A tyrosine in a strand near the start of the chain marked this site on the FtsK domain of EccC5, an ESX-5 secretion system protein from Mycobacterium marinum. No one measured binding here: all the structures and outcomes were computed predictions.

Target sequence: LQPVYLNFAENSHLMVTGRRECGRTTTLATIMSEIGRLYAPGATSVPAPPPGQPSAQVWLIDPRRQLLTALGSNYVERFAYNLDGVQAMMGELAAVLAGREPPPGLSAEELLSRSWWSGPEIFLIVDDIQQLPPGFDSPLHKAAPWVNRAADVGLHVIVTRSFGGWSSAGSDPMLRALHQANAPLLVMDADPDE

Starting minibinder, 67 residues: QKAQTTEVYDDGRRIAELRREPPANPKPSVVYAKLPDSATDVTFNIRLERINGNLMIRFSASRPGDQ

Folding the sequences together gives this model.
């Protein structure tokens, strides 16, 4: 069987949708494990982390609490499962990302180097995004502005969603931003009728 | 017993499918991985790799006994 590759450096995000939740959640658990392997101390990282710290952090939103076993990992820096926790997390994330915005007056060479900030890459991982309030009440709206500039600020967004209502959730700022950025899509257990 | 499929989209285009049977009208731009007759033996694999400094997501399918 031939492997297929997606260049995650060119498009920093991933959407996972499917008929069955256990396949989507297992995919997130695998990705989190792979982040831990790839960003372990001693791995090459463009913004070098402080000594003894990993070069990536996972910020996990898990409304159905299907990923609790992952919380024993040193790579999960933040965890939230209810609306208040998600809102607090998004406020913290927005502050971190705002601090990573390029200052005015940088040359094109300085912008390409991305040397104006240092710190870990942040993987915002959201399981079952449809469990959060959509649209105007969406707590994720605070992070959505960085989706199109994610490589500049070291952000990766990985979300799962159930089938049904995908297009009807188009008012959600995060899902809209991911769709407009042409985030890669993994569809699991799709109807075989095509 | 439902057929299990996995599809990968890049830039809004379907680039790969893992399914039990290829579609009747396969698209030339799509890589199709044929499942064996015992499709319950096939595992969909996800890995992260760095290739020439770029973070890559690798998708593949394997059977019991494959490395």
């Amino acid at each position: 069987l031939q492997p297929v590759y997606l260049n995650f450096a060119e498009n920093s995000h991933l959407m996972v949708t499917g008929r069955r939740e256990c396949g989507r959640t297992t995919t997130l658990a695998t990705i989190m494990s792979e982040i831990g392997r790839l960003y372990a101390p001693g791995a090459t990282s463009v913004p070098a982390p402080p000594p003894g710290q990993p070069s990536a952090q996972v910020w996990l939103i898990d409304p159905r609490r299907q990923l609790l076993t992952a919380l024993g990992s040193n790579y999960v820096e933040r965890f939230a499962y209810n609306l208040d926790g998600v809102q607090a997390m998004m406020g913290e994330l927005a502050a971190v990302l705002a601090g990573r915005e390029p200052p005015p007056g940088l040359s094109a060479e300085e912008l390409l180097s991305r040397s104006w900030w240092s710190g870990p890459e942040i993987f915002l991982i959201v399981d079952d995004i449809q469990q959060l309030p959509p649209g105007f009440d969406s707590p994720l709206h605070k992070a959505a502005p960085w989706v199109n500039r994610a490589a500049d600020v070291g952000l990766h967004v990985i979300v799962t969603r159930s089938f049904g209502g995908w297009s009807s959730a188009g008012s959600d700022p995060m899902l809209r931003a991911l769709h407009q950025a042409n985030a890669p899509l993994l569809v699991m257990d799709a109807d075989p009728d095509e | 017993q439902k057929a299990q499929t996995t599809e990968v989209y890049d830039d809004g285009r379907r680039i790969a499918e893992l399914r039990r049977e290829p579609p009747a009208n396969p698209k030339p731009s799509v890589v199709y991985a044929k499942l064996p007759d015992s499709a319950t033996d096939v595992t969909f694999n996800i890995r992260l790799e760095r290739i020439n400094g770029n973070l890559m997501i690798r998708f593949s399918a394997s059977r019991p006994g494959d490395q």

That tyrosine, the target's Y5, lay against binder residues I51, M56 and R58. The binder's fifth strand paired with the target backbone from V4 to A9, its fourth rested on the helical surface around target E34, and its first paired with a second target segment, L185 to D189. Each round of substitutions was made on the best design so far, called the parent.

Round 1 combined I to M at position 15, L to Y at position 48 and F to M at position 59, and the modelled interface deteriorated. In the parent, I15 had touched target V4, L48 had met target E34 and I35, and F59 had covered target L6 and L186. The variant could not be placed reliably, so the loss could not be traced to any one substitution.

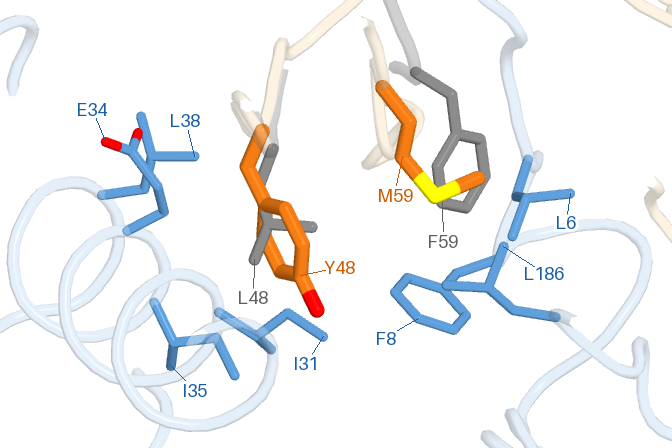
Binder L48 to Y and F59 to M near target L6, E34, I35 and L186, with old side chains gray, new ones orange and target residues blue. The close-ups each come from a single predicted structure, whose polar contacts are dashed; a bond that most other predictions lack is treated as absent in the text.

Round 2 substituted S to A at position 29, and the modelled interface improved greatly. The serine, in a loop, had made no lasting contact, whereas the alanine formed a backbone hydrogen bond with target L185. The binder shifted: its first strand gave up pairing with target V187 and D189, and its T6 moved to target L1 and Q2. Because the new bond involved only backbone atoms, alanine probably acted indirectly, by favoring a different docking arrangement. This variant became the parent.

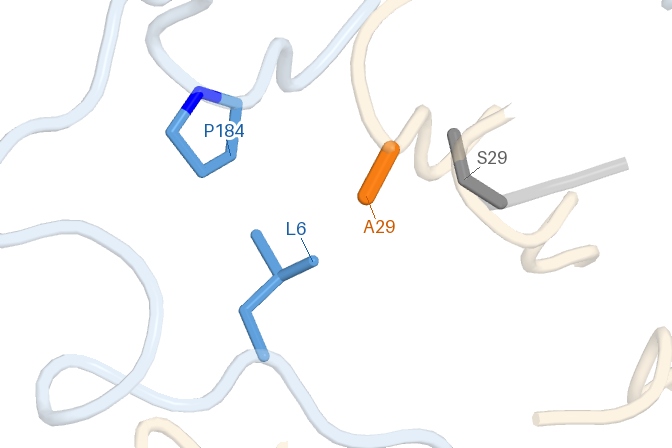
Binder S29 to A near target L6 and P184, with the old binder laid onto the new pose.

With R to K at position 58 in round 3, the modelled interface deteriorated. Lysine kept the positive charge on the fifth strand and lay against target P3 and Y5, as arginine had. These contacts did not explain the loss.

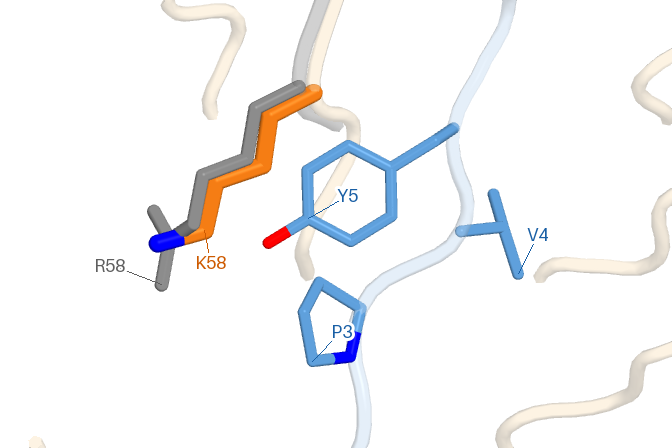
Binder R58 to K beside target P3, V4 and Y5.

Round 4 made Y to V at position 32, and the modelled interface deteriorated. The third-strand tyrosine had rested on target V187, which valine scarcely reached. Valine generally suits strands, but here it was probably too short.

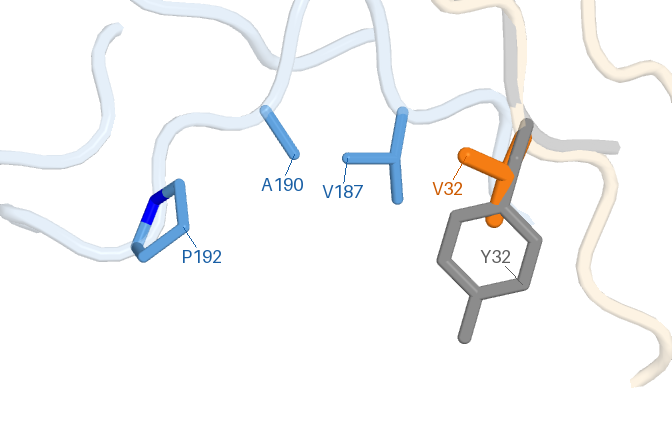
Binder Y32 to V near target V187, A190 and P192.

After M to L at position 56 in round 5, the modelled interface deteriorated slightly. Either side chain reached from the fifth strand to target Y5 and N7. Flexible, unbranched methionine may have fitted that surface a little more closely.

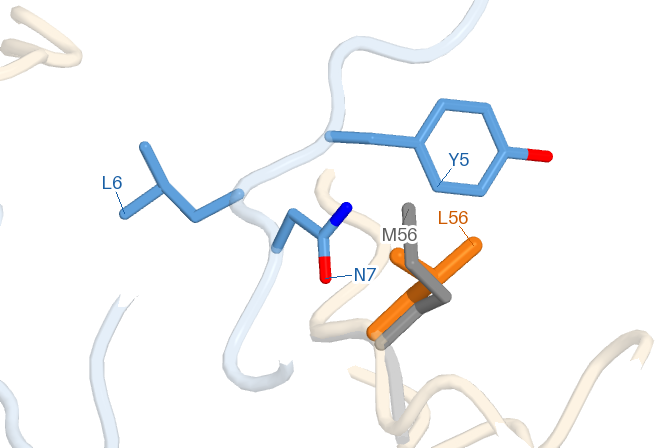
Binder M56 to L beside target Y5, L6 and N7.

Round 6 joined E to S at position 17, A to M at position 29 and Y to F at position 32; the modelled interface deteriorated. Position 17 went from no stable contact to grazing target P192. Methionine kept the backbone bond to target L185 and reached L6, while phenylalanine retained target V187 and added D191 and P192. Wider contact thus brought no benefit, though the responsible substitution was not isolated.

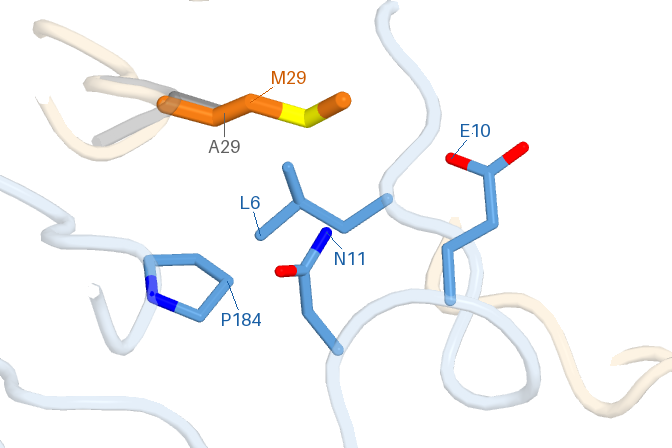
Binder A29 to M among target L6, E10, N11 and P184.

In round 7, T to Y at position 6 made the modelled interface deteriorate slightly. The first-strand threonine had touched target L1 and hydrogen-bonded to the backbone of Q2. Tyrosine preserved these interactions and spread over target Q2, P3 and V4, so the contacts offered no clear reason for the decline.

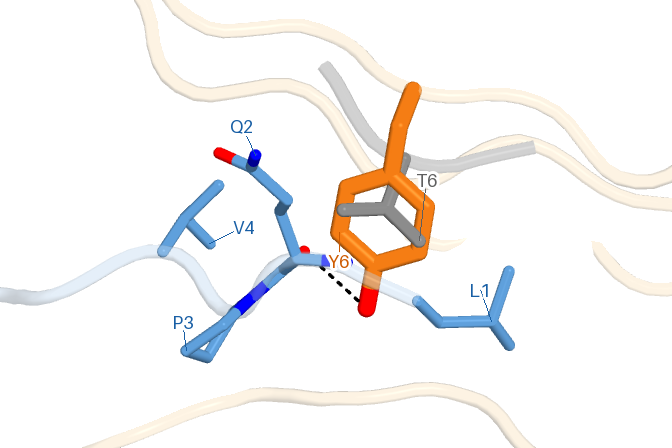
Binder T6 to Y alongside target L1, Q2, P3 and V4.

Round 8 brought Y to W at position 32, and the modelled interface deteriorated. Tryptophan lost the contact with target V187 and found no stable replacement, while the binder moved to another pose. Taken with the valine result, this suggested a position that accepted only a limited range of sizes.

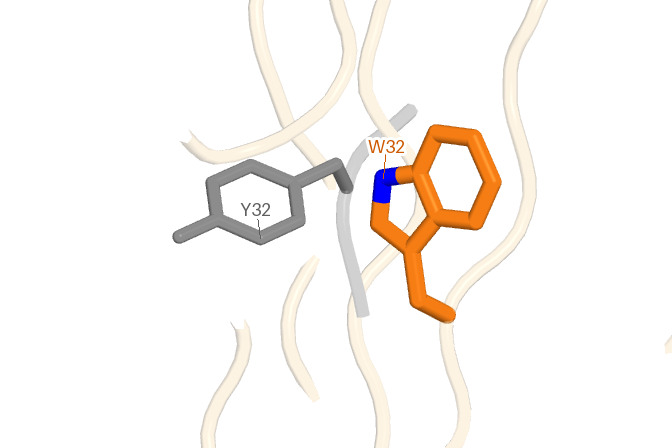
Binder Y32 to W, with the old binder laid onto the new pose and no target residue near enough to draw.

Following Q to W at position 4 in round 9, the modelled interface deteriorated. Tryptophan met target V4 from the first strand, as glutamine had, but binder V31 lost touch with V4 and binder T6 lost its hydrogen bond to target Q2. The bulky ring may have unsettled its neighbors.

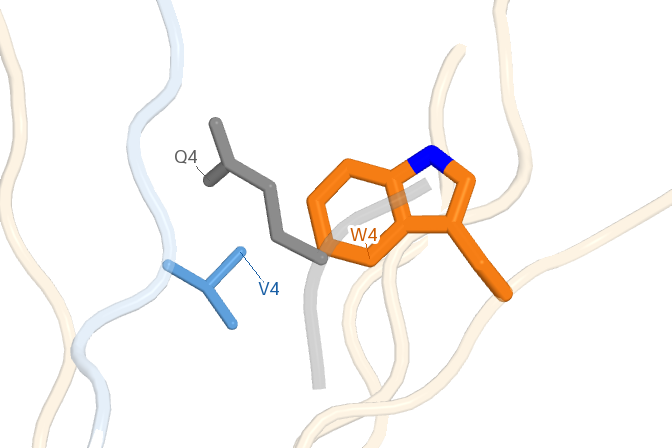
Binder Q4 to W beside target V4, with the old binder laid onto the new pose.

Round 10 combined Y to V at position 32, L to V at position 55 and M to G at position 56, and the modelled interface deteriorated. Binder V32 again only grazed target V187. Position 55 held on to target F8 but exchanged F123 for L38 and Y39. Glycine made a backbone hydrogen bond to target Y5, but had no side chain to replace methionine against Y5 and N7. Only the substitution at position 32 had been shown to be unfavorable alone.

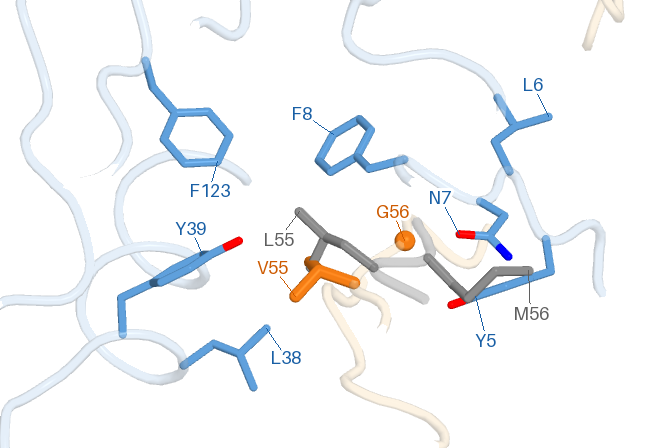
Binder L55 to V and M56 to G near target Y5, N7, F8, L38, Y39 and F123.

In round 11, A to L at position 33 left the modelled interface essentially unchanged, and the parent was retained. Both residues paired through the third-strand backbone with target V187 and D189, which probably explained the tolerance for a larger side chain.

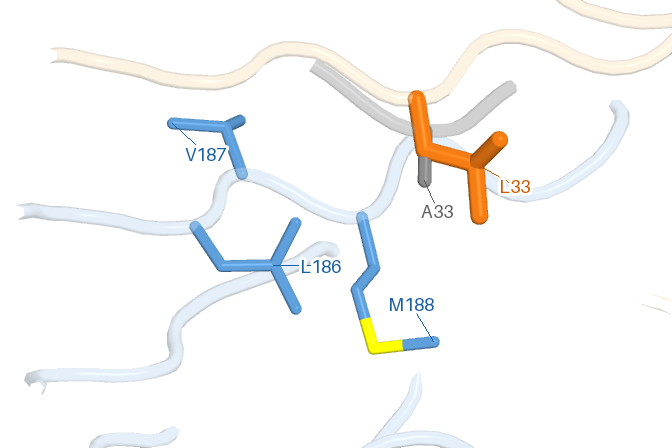
Binder A33 to L beside target L186, V187 and M188.

With R to M at position 58 in round 12, the modelled interface held steady, and the parent kept its arginine. Methionine lay against the same target residues, P3 and Y5. Since a neutral chain served where lysine had not, shape seemed to matter more than positive charge.

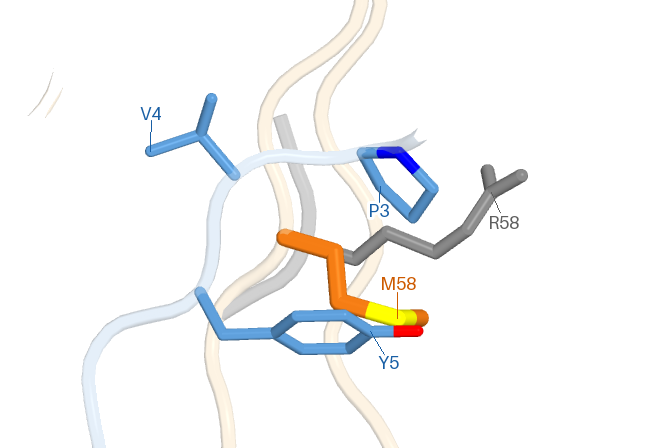
Binder R58 to M beside target P3, V4 and Y5.

Round 13 brought together A to L at position 33, D to K at position 37 and A to L at position 61, and the modelled interface improved greatly. Local contacts hardly explained why: position 33 kept its backbone pairing, loop position 37 still lacked a stable partner, and position 61 still only brushed target L1. Elsewhere, binder L18 gained contact with target V4, and binder F44 with target L186. The substitution at position 33 had been neutral alone, which pointed to the other two or to the combination. All three were carried forward.

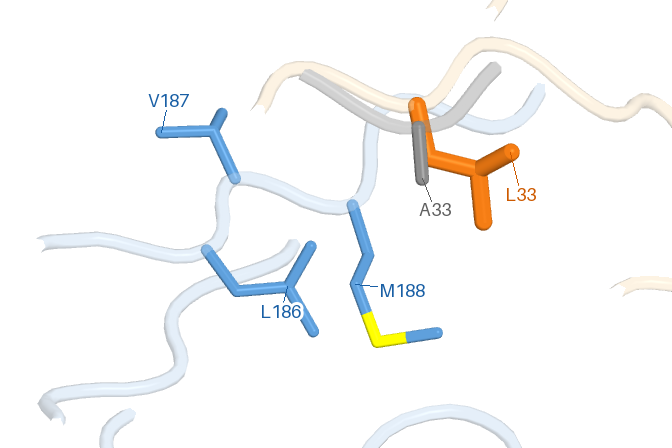
Binder A33 to L near target L186, V187 and M188.

Round 14 made L to I at position 48, E to M at position 49 and I to V at position 57; the modelled interface deteriorated. On the fourth strand, position 48 kept target E34 but lost I35 and its backbone hydrogen bond to R37. Position 49 traded a glancing contact with target Y5 for one with L38, and position 57 kept target L6 and F8. The losses at position 48 were a plausible cause, but were not tested separately.

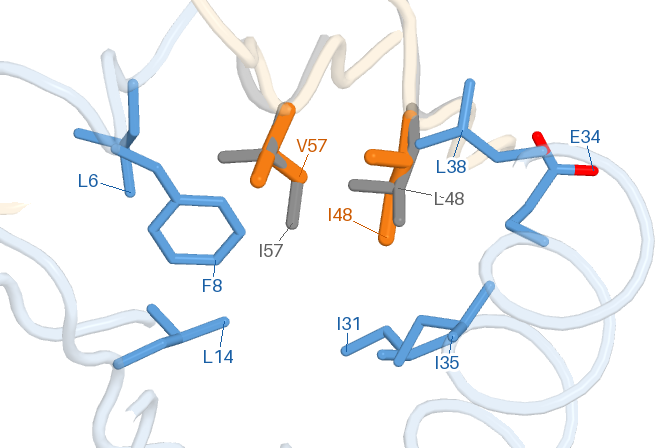
Binder L48 to I and I57 to V near target L6, F8, E34 and I35.

After R to L at position 20 in round 15, the modelled interface improved slightly. The second-strand arginine had touched target V4 and hydrogen-bonded to the backbone of Y5. Leucine kept only the V4 contact, while binder Q4 gained a hydrogen bond to the backbone of target P3. A nonpolar side chain may have been a better neighbor for the valine. This variant became the parent.

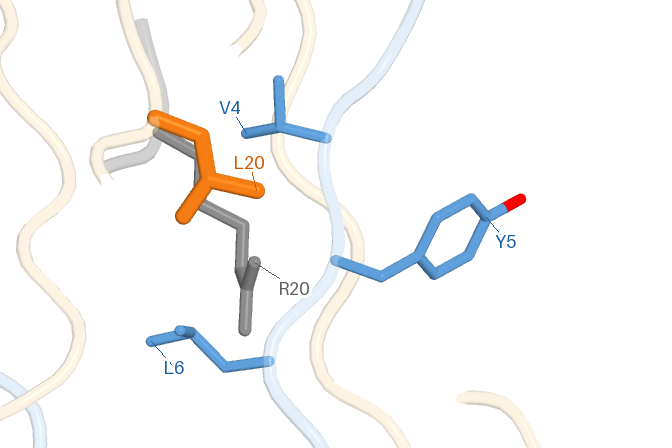
Binder R20 to L beside target V4, Y5 and L6.

Round 16 substituted T to P at position 6, and the modelled interface deteriorated. Threonine's contact with target L1 and its hydrogen bond to Q2 disappeared. Proline lacks the hydroxyl and backbone NH shared by threonine and tyrosine, and may also have distorted the first strand.

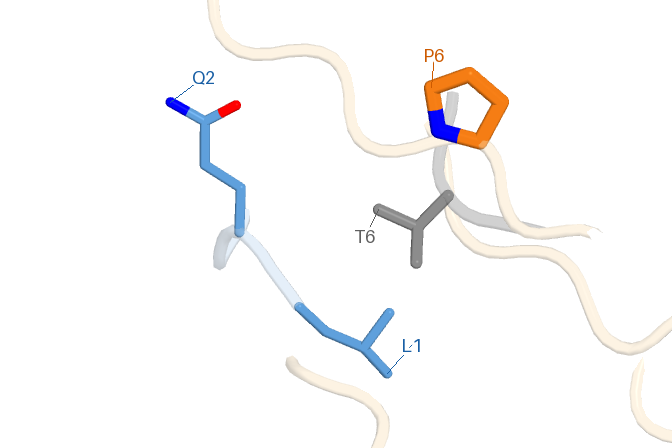
Binder T6 to P near target L1 and Q2.

The best design came from round 15. It carried A29, L33, K37, L61 and L20, and its modelled interface was confidently predicted and greatly improved over the start.

Final sequence: QKAQTTEVYDDGRRIAELRLEPPANPKPAVVYLKLPKSATDVTFNIRLERINGNLMIRFSLSRPGDQ

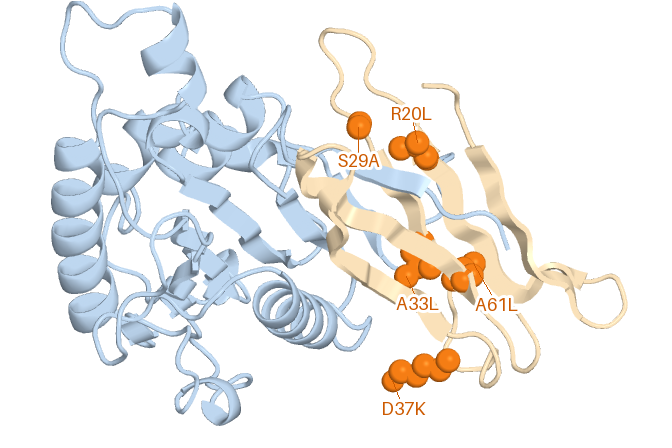
The final complex, with the target pale blue, the binder pale orange and side chains that differ from the start as orange spheres.

For this target, the predictions favored backbone pairing along two edges: binder positions 55, 57 and 59 with target F8, L6 and V4, and positions 29, 31 and 33 with target L185 to D189. Nonpolar side chains accompanied that pairing, with binder L18, L20, V31, F44 and F59 covering the patch formed by target V4, L6 and L186. Binder L48 lay against the helix at target E34 and I35. In the final model, binder L33 also touched target M188 and binder K37 formed a salt bridge with target E21, although the value of each contact was never isolated.

The preferred side chains were alanine at position 29, tyrosine at 32, methionine at 56, arginine or methionine at 58, leucine at 20 and threonine at 6. The predictions argued against tryptophan at 4 or 32, valine at 32, lysine at 58 and proline at 6, and against assuming that a side chain touching more of the target would fit it better.